Designing a nanobody against an LprI-like domain from Geminocystis

A tyrosine sits on one helix of our target, offering both an aromatic ring to lean against and a hydroxyl for hydrogen bonds. The target is a lysozyme inhibitor LprI-like N-terminal domain-containing protein from Geminocystis, and the sequence here may be just one domain of it. The binder is a 114-residue nanobody.

Target: MKMKESEAIEILNNRLKEVINKINLSLDLEGQNLLKKSQLTWIDYAQAKCELMADKFRGGTHQGLAYGYCFIEEQVNRIKELIAIENDHNNL

Starting nanobody: QVQLVESGGGLVQAEGSLRLSCLVSGDTDFGFQVGWYRQAPGKQREFVARIVLGDITDYADSVRGRFTISKDNSKKTLYLQMGSLQPEDTAVYYCRLLGRRSYWGQGTQVTVSS

Structure prediction before any mutation:
């Protein structure tokens, strides 16, 4: 049986938190504020995108599932982006 | 199936404090984004504070430094500690859970007298 979407989202949220915490350790206060702004903007984008992607199932039982799948992909992509940012900052 | 119930509102004098609570019940993805909004009579609902990813907090400029948002995942409860209250903070306060769907509570009235 495949893992439930809610379990996957929770695991990926925890991974995001770990990556963000690691990057913050290498940043000064201004850099930490920029990362915070980036994360707030990303979550608003991801939420809006996944609402749009799920809208073709509006009112149906698949709307929540489509949203969840979309959001999992966004979390995975964001983790990759943050790791790339971390690596770039460390390779001056 | 998801319900949000706000409590803790009431009448308070200026410079006073209140603590709002929002109990989340039902099958939920409580960890995406949770927050507080408010609506004064005749005005649009406005953002007050939110927690995203469980730890990142965000505040409207009008409340930064006076209000503190927090949550207790084990109790499925969101809190808003409001300090240094002013008459301009008078509004119905709503909690919001934003995940696979958007959920709103019914609101709790906060009235700040001068």
């Amino acid at each position: 049986m495949k893992m439930k979407e809610s379990e996957a989202i929770e695991i990926l949220n925890n991974r995001l938190k770990e990556v963000i915490n690691k990057i913050n350790l290498s940043l000064d206060l201004e850099g930490q504020n920029l990362l915070k702004k980036s994360q707030l903007t990303w979550i608003d984008y991801a939420q809006a995108k996944c609402e749009l992607m799920a809208d073709k199932f509006r009112g149906g039982t698949h709307q929540g599932l489509a949203y969840g799948y979309c959001f999992i992909e966004e979390q995975v992509n964001r983790i990759k982006e943050l790791i790339a940012i971390e690596n770039d900052h460390n390779n001056l | 199936q998801v319900q949000l119930v706000e409590s803790g509102g009431g009448l308070v004098q200026a410079e006073g404090s209140l603590r709002l609570s929002c109990l989340v019940s039902g099958d939920t993805d409580f960890g995406f984004q949770v927050g507080w909004y408010r609506q004064a009579p005749g005005k649009q609902r406005e953002f007050v504070a939110r927690i995203v990813l469980g730890d990142i907090t965000d505040y409207a400029d009008s409340v930064r430094g006076r209000f503190t948002i927090s949550k207790d995942n084990s109790k499925k409860t969101l809190y808003l500690q409001m300090g240094s209250l002013q008459p301009e903070d008078t509004a119905v306060y709503y909690c919001r859970l934003l995940g696979r769907r958007s959920y709103w509570g019914q609101g709790t009235q906060v009235t700040v007298s001068s």

The structures here are predictions, and every verdict on binding is computed from them rather than measured. Numbering runs sequentially along each chain and follows no antibody scheme.

That tyrosine is the target's Y67. The surrounding site is mostly helical, with hydrophobic residues such as I9, L40, I43 and F71 among charged ones such as E5, K17 and D44. The nanobody reaches it with all three binding loops, CDR1, CDR2 and CDR3. Each round makes a replacement in the working design, meaning the best one so far, and is compared with it.

Problem: Round 1 is R50->G. The nanobody's R50, in CDR2, forms a salt bridge with the target's D44. What happens when its side chain is removed?

Solution: The variant scores far below the working design, and the prediction cannot place it reliably on the target. Glycine has neither charge nor reach, so losing the bridge is a likely cause. R50 stays.

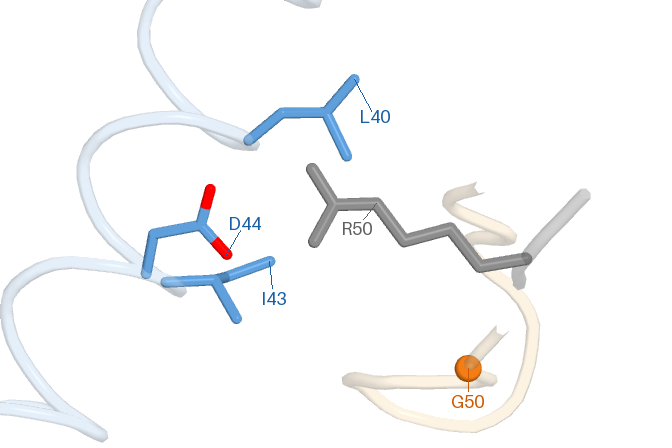
R50->G beside the target's L40, I43 and D44, with the old side chain in gray, the new residue in orange and target residues in blue. Throughout, dashed lines are the polar contacts of just the one model drawn; only those that persist from model to model count as bonds in the text.

Problem: Round 2 is D58->K. The nanobody's D58, also in CDR2, rests against the target's L40. How does a positive charge fare here?

Solution: The calculation strongly disfavors it, and no dependable binding arrangement emerges. Lysine is longer as well as opposite in charge, and either could matter. The L40 contact alone does not explain so large an effect.

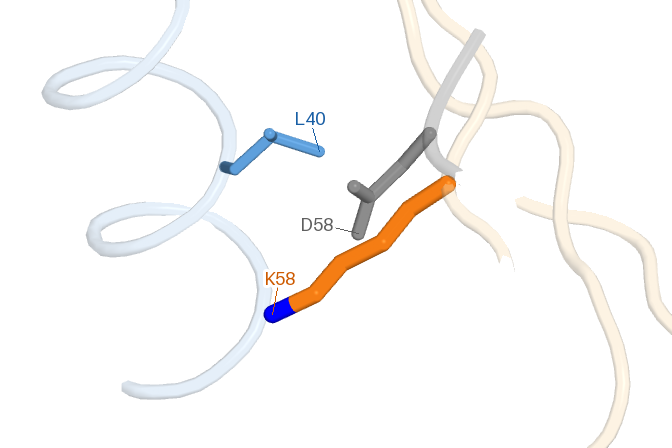
D58->K next to the target's L40.

Problem: Round 3 is D55->A. In CDR2, D55 lies along the target's K17 and makes a salt bridge with it. Can a methyl group stand in?

Solution: The replacement is predicted to be harmful. A55 still touches K17, but the salt bridge is gone, which suggests that the charge adds something beyond simple contact. D55 is retained.

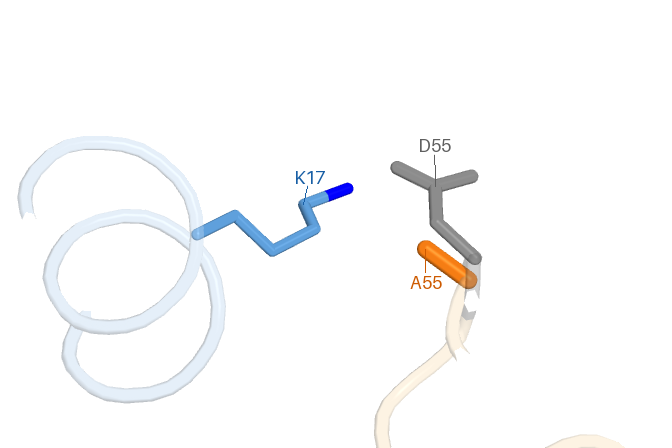
D55->A next to the target's K17.

Problem: Round 4 is R50->I, exchanging the CDR2 arginine that pairs with the target's D44 for a branched hydrocarbon. With the target's L40 and I43 nearby, does hydrophobic bulk suit the position?

Solution: This variant ranks far lower, and its placement on the target is uncertain. Isoleucine offers nothing to the carboxylate of D44, and its bulk apparently cannot make up for that.

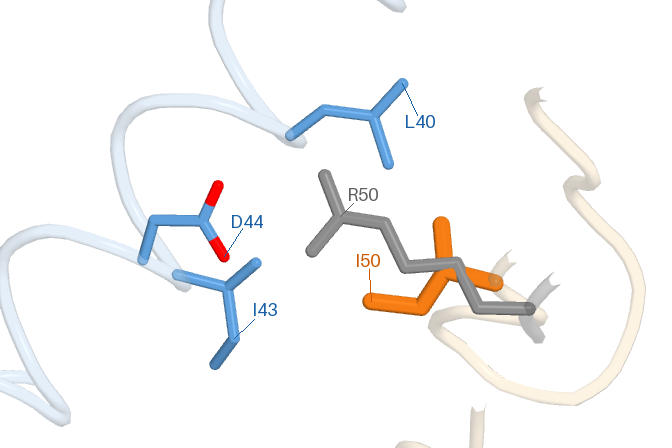
R50->I with the target's L40, I43 and D44.

Problem: Round 5 is R50->E. The CDR2 partner of the target's D44 stays long and charged, but changes sign. How does the calculation respond?

Solution: It predicts a severely deleterious effect and finds no convincing complex. Glutamate would set one negative charge against another. Glycine, isoleucine and glutamate all lack arginine's long, positive side chain, which is the simplest explanation for their shared result.

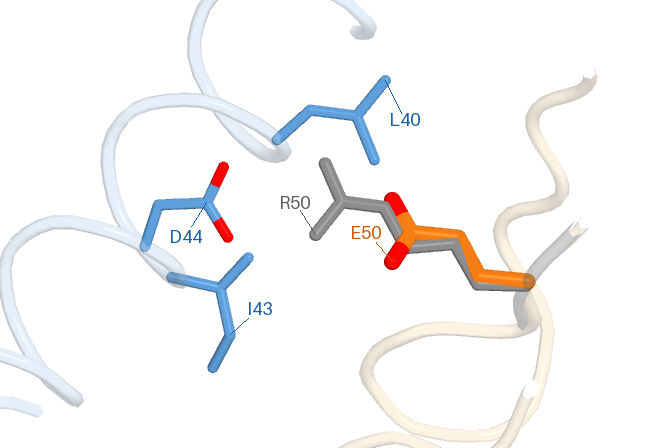
R50->E, laid onto the earlier design's pose, with the target's L40, I43 and D44.

Problem: Round 6 is V52->F. The nanobody's V52, in CDR2, nestles against the target's L40 and I43. What does a larger hydrophobic side chain do here?

Solution: It scores far below valine, with no trustworthy docking to inspect. The chemistry suits the patch, so size is the likely trouble: a phenyl ring may not fit where valine already meets the helix.

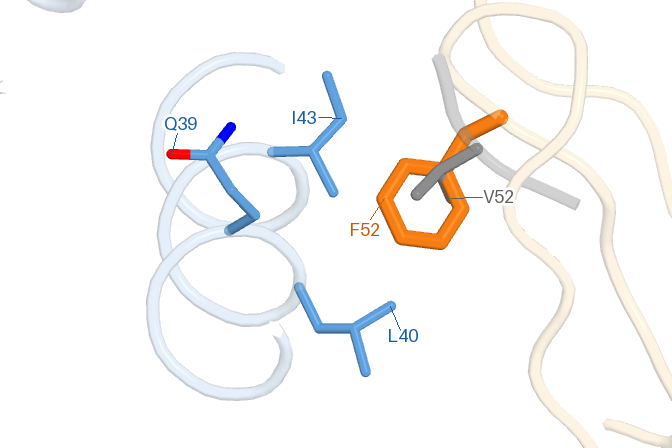
V52->F with the target's Q39, L40 and I43.

Problem: Round 7 is D58->Y. Aspartate is an unusual neighbor for the target's hydrophobic L40. How does an aromatic ring compare at this CDR2 position?

Solution: Tyrosine is heavily disfavored, and again the model cannot settle on a complex. Both replacements at 58 add size and remove a negative charge. The position may need a short side chain, an acid, or both, perhaps because the target's K36 and K37 are nearby. The working design is still the starting sequence.

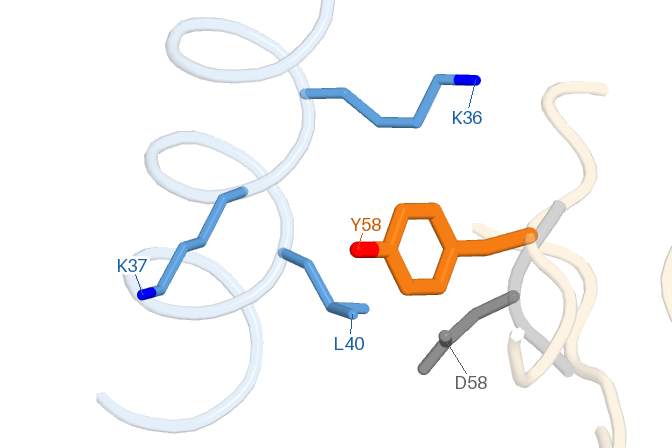
D58->Y with the target's K36, K37 and L40.

Problem: Round 8 is F32->N. In CDR1, the ring of F32 sits against the target's I9, Y67 and F71. What comes of putting a small amide there?

Solution: The replacement is predicted to be beneficial and joins the working design. N32 gives up I9, keeps touching F71 and forms a hydrogen bond with Y67, while the nanobody's neighboring Q33 comes into contact with the target's I43. A smaller side chain may let the loop settle closer while satisfying the polar side of the tyrosine.

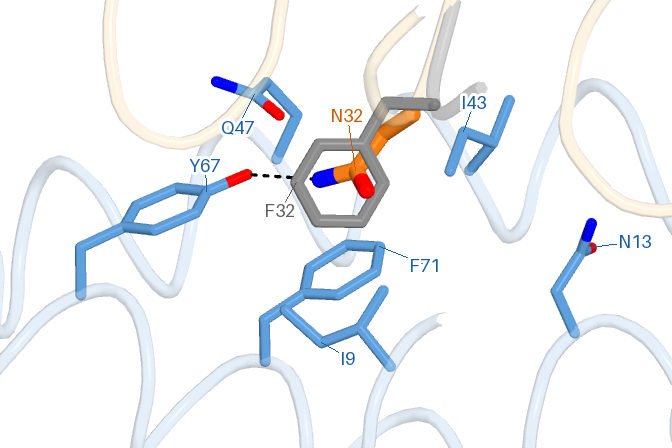
F32->N with the target's I9, N13, I43, Q47, Y67 and F71.

Problem: Round 9 is G99->M. In the working design, the backbone of G99 in CDR3 hydrogen-bonds to the target's Q47 and Y67. What does adding a side chain do?

Solution: The variant ranks much lower. M99 only grazes Y67, and both backbone bonds disappear. The nanobody's Q33 picks up a hydrogen bond to the target's Q47 but leaves I43. Glycine probably allows a close approach, or a backbone shape, that methionine cannot match, so G99 stays.

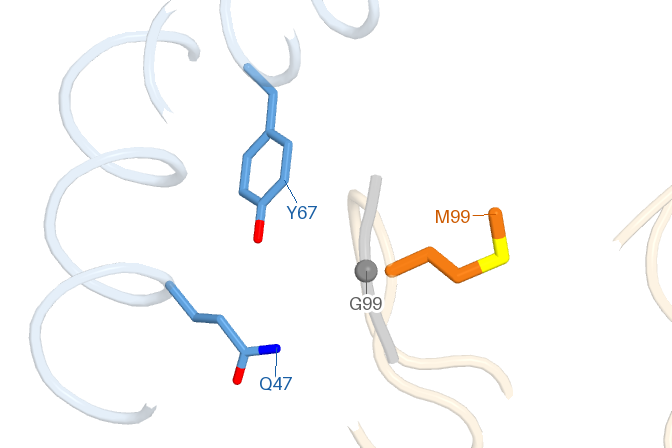
G99->M with the target's Q47 and Y67.

Problem: Round 10 is N32->R. The nanobody's N32 hydrogen-bonds to the target's Y67 and touches F71, with the acidic E5 not far off. How does a long, positive side chain fare in CDR1?

Solution: Arginine scores below asparagine. R32 makes a salt bridge with E5 and contacts I9 and F71, but loses the bond to Y67. The nanobody's D29 also meets the target's I9 and is no longer close to the like-charged E10. These apparent gains are not enough. Of the three residues seen at 32, the favored one is the smallest and the only one bonding to Y67, so N32 remains.

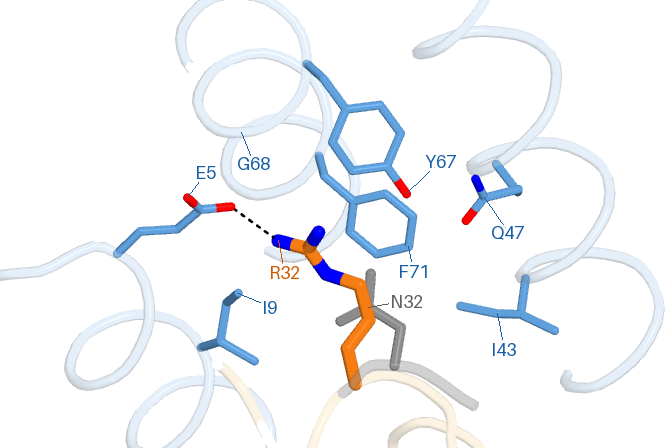
N32->R with the target's E5, I9, I43, Q47, Y67, G68 and F71.

Problem: Round 11 is Q33->L. In CDR1, Q33 leans on the target's I43. Is leucine a better or worse neighbor for that isoleucine?

Solution: The change is predicted to be very harmful. L33 contacts the target's I43 and Q47, and the nanobody's L53 reaches L16. However, the nanobody loses the N32 bond to Y67, the G99 backbone bond to Q47 and the R100 contact with Y67. A branched, nonpolar side chain seems to disturb the polar network around it, and Q33 is kept.

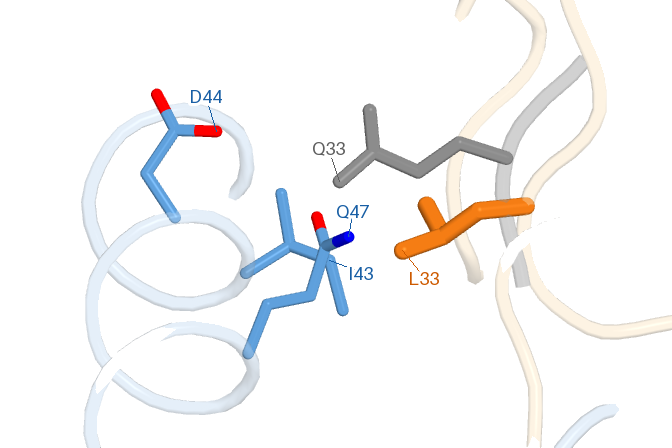
Q33->L with the target's I43, D44 and Q47.

Problem: Round 12 is I56->V. The nanobody's I56, in CDR2, lies across the target's K36, Q39 and L40. Does one carbon fewer make a difference?

Solution: Valine is favored by the calculation and is carried forward. V56 touches the same residues, so the changes show up elsewhere. The nanobody's N32 gains a hydrogen bond to the target's Q47 and L53 reaches Q75, while Q33 leaves I43 and the T57 backbone loses its bond to K36. The trim may let the nanobody reseat a little, though these mixed changes do not establish a cause.

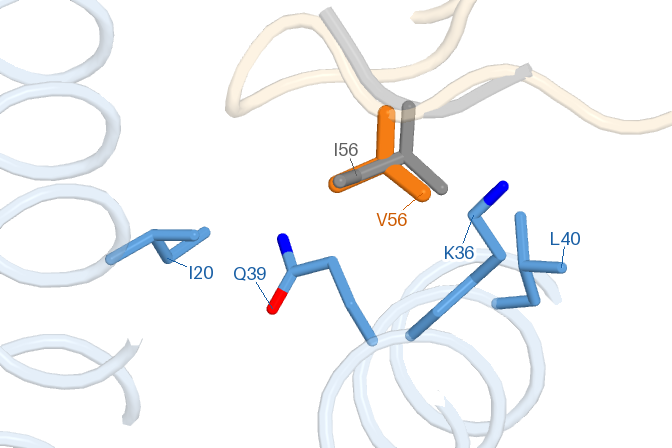
I56->V with the target's I20, K36, Q39 and L40.

Problem: Round 13 is R100->D. In CDR3, R100 forms a salt bridge with the target's E5 and rests on G64 and Y67. What does reversing this charge do?

Solution: It is predicted to be neutral. D100 keeps the contacts with G64 and Y67, although the E5 bridge and the bond from the nanobody's N32 to Q47 both go. Unlike the pairing with D44, this salt bridge appears dispensable. With nothing gained, R100 stays.

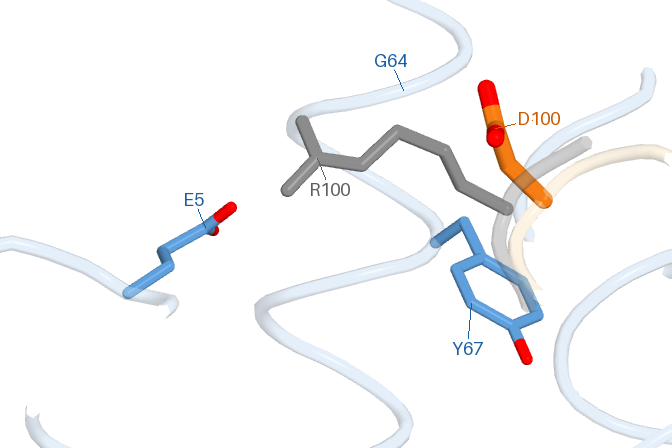
R100->D with the target's E5, G64 and Y67.

Problem: Round 14 is D29->S. In CDR1, D29 only brushes the target's S6. What follows from making it small and uncharged?

Solution: The variant ranks higher and becomes the working design. S29 makes only light contact with the target's S6, I9 and E10, while the nanobody's D55 gains a hydrogen bond to N13. Earlier models put D29 close to E10, so relief of charge repulsion is a plausible reason.

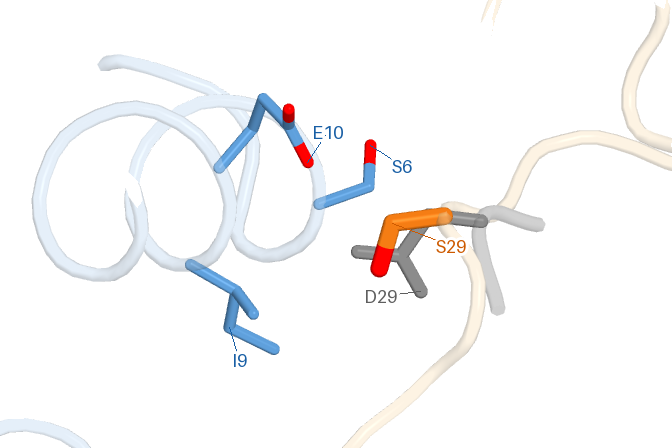
D29->S with the target's S6, I9 and E10.

Problem: Round 15 is R100->Y. In the current model, this CDR3 arginine touches the target's G64 and Y67 without bridging to E5. How does an aromatic side chain compare?

Solution: The replacement is predicted to be harmless but no help, so R100 remains. Y100 keeps both contacts and also lies against the target's Q63, hydrogen-bonding to it. Positive, negative and aromatic residues fare about equally here, which suggests a tolerant position at the edge of the interface.

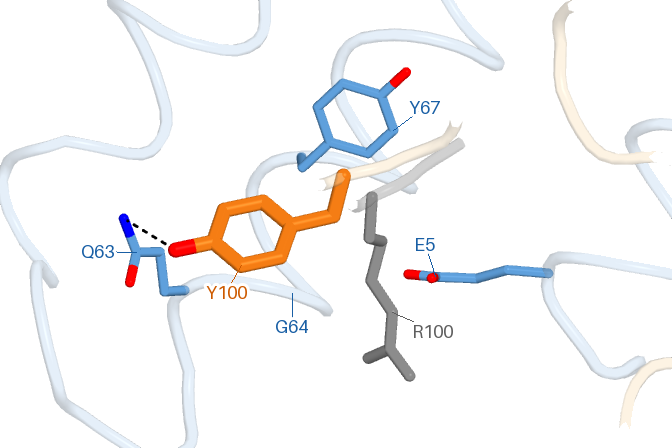
R100->Y with the target's E5, Q63, G64 and Y67.

Problem: Round 16 is G54->Y. The backbone of G54, in CDR2, hydrogen-bonds to the target's N13. What happens when this position acquires a ring?

Solution: Tyrosine is disfavored. Y54 contacts the target's L16 and K17, but the N13 bond is lost. The nanobody's V52 also leaves L40, and L53 loses both its backbone bond to Q39 and its contact with F71. The ring probably displaces a closely fitted loop, and G54 is kept.

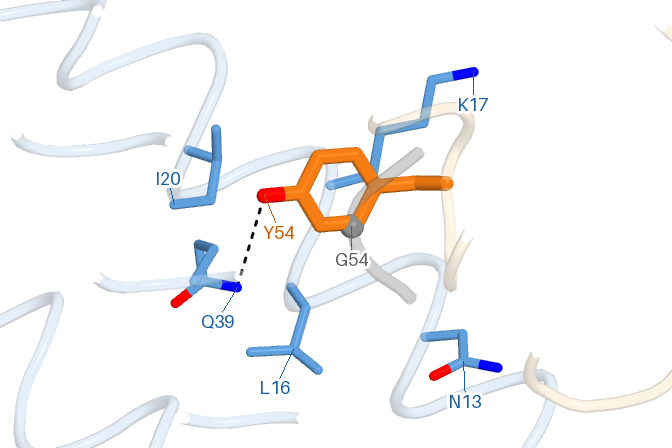
G54->Y with the target's N13, L16, K17, I20 and Q39.

The best design overall carries D29->S + F32->N + I56->V. It scores far above the starting nanobody, and its interface is predicted with confidence.

Final nanobody: QVQLVESGGGLVQAEGSLRLSCLVSGDTSFGNQVGWYRQAPGKQREFVARIVLGDVTDYADSVRGRFTISKDNSKKTLYLQMGSLQPEDTAVYYCRLLGRRSYWGQGTQVTVSS

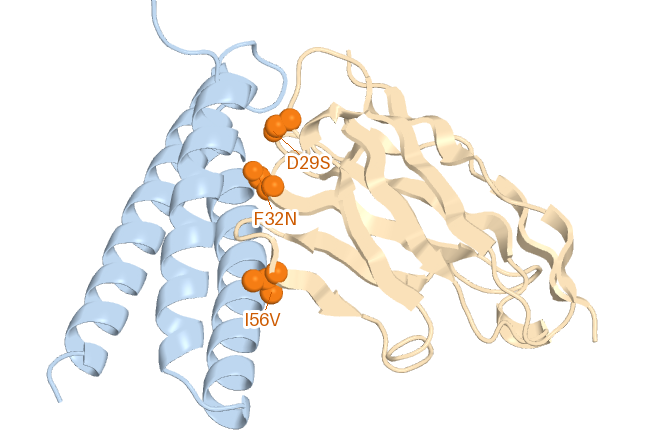
The final complex, with the target in pale blue, the nanobody in pale orange and the side chains that differ from the start as orange spheres.

So what does this target want from a binder? The predictions favor a CDR2 with arginine at 50 facing the target's D44, and aspartate at 55 facing K17 and N13. They favor compact hydrophobic valines at 52 and 56 along the helix bearing L40 and I43, with aspartate kept at 58. The nanobody's L53 touches the target's N13, W42, I43, F71 and Q75, and its D27 pairs with K4, though neither position was varied.

Around the target's Q47 and Y67, the predictions favor hydrogen bonds, supplied by a small amide at the nanobody's position 32 and the backbone of G99, with glutamine retained at 33. Glycine also suits 54, where the backbone meets the target's N13. Position 29 does better small and uncharged near the target's E10, while 100 accepts varied chemistry.

The changes to avoid, by these calculations, are removing the charges at 50, 55 or 58, putting leucine at 33, and adding bulk at 32, 52, 54, 58 or 99. All three retained replacements make a side chain smaller, which suggests that this surface favors a close fit and well-placed polar groups over extra bulk.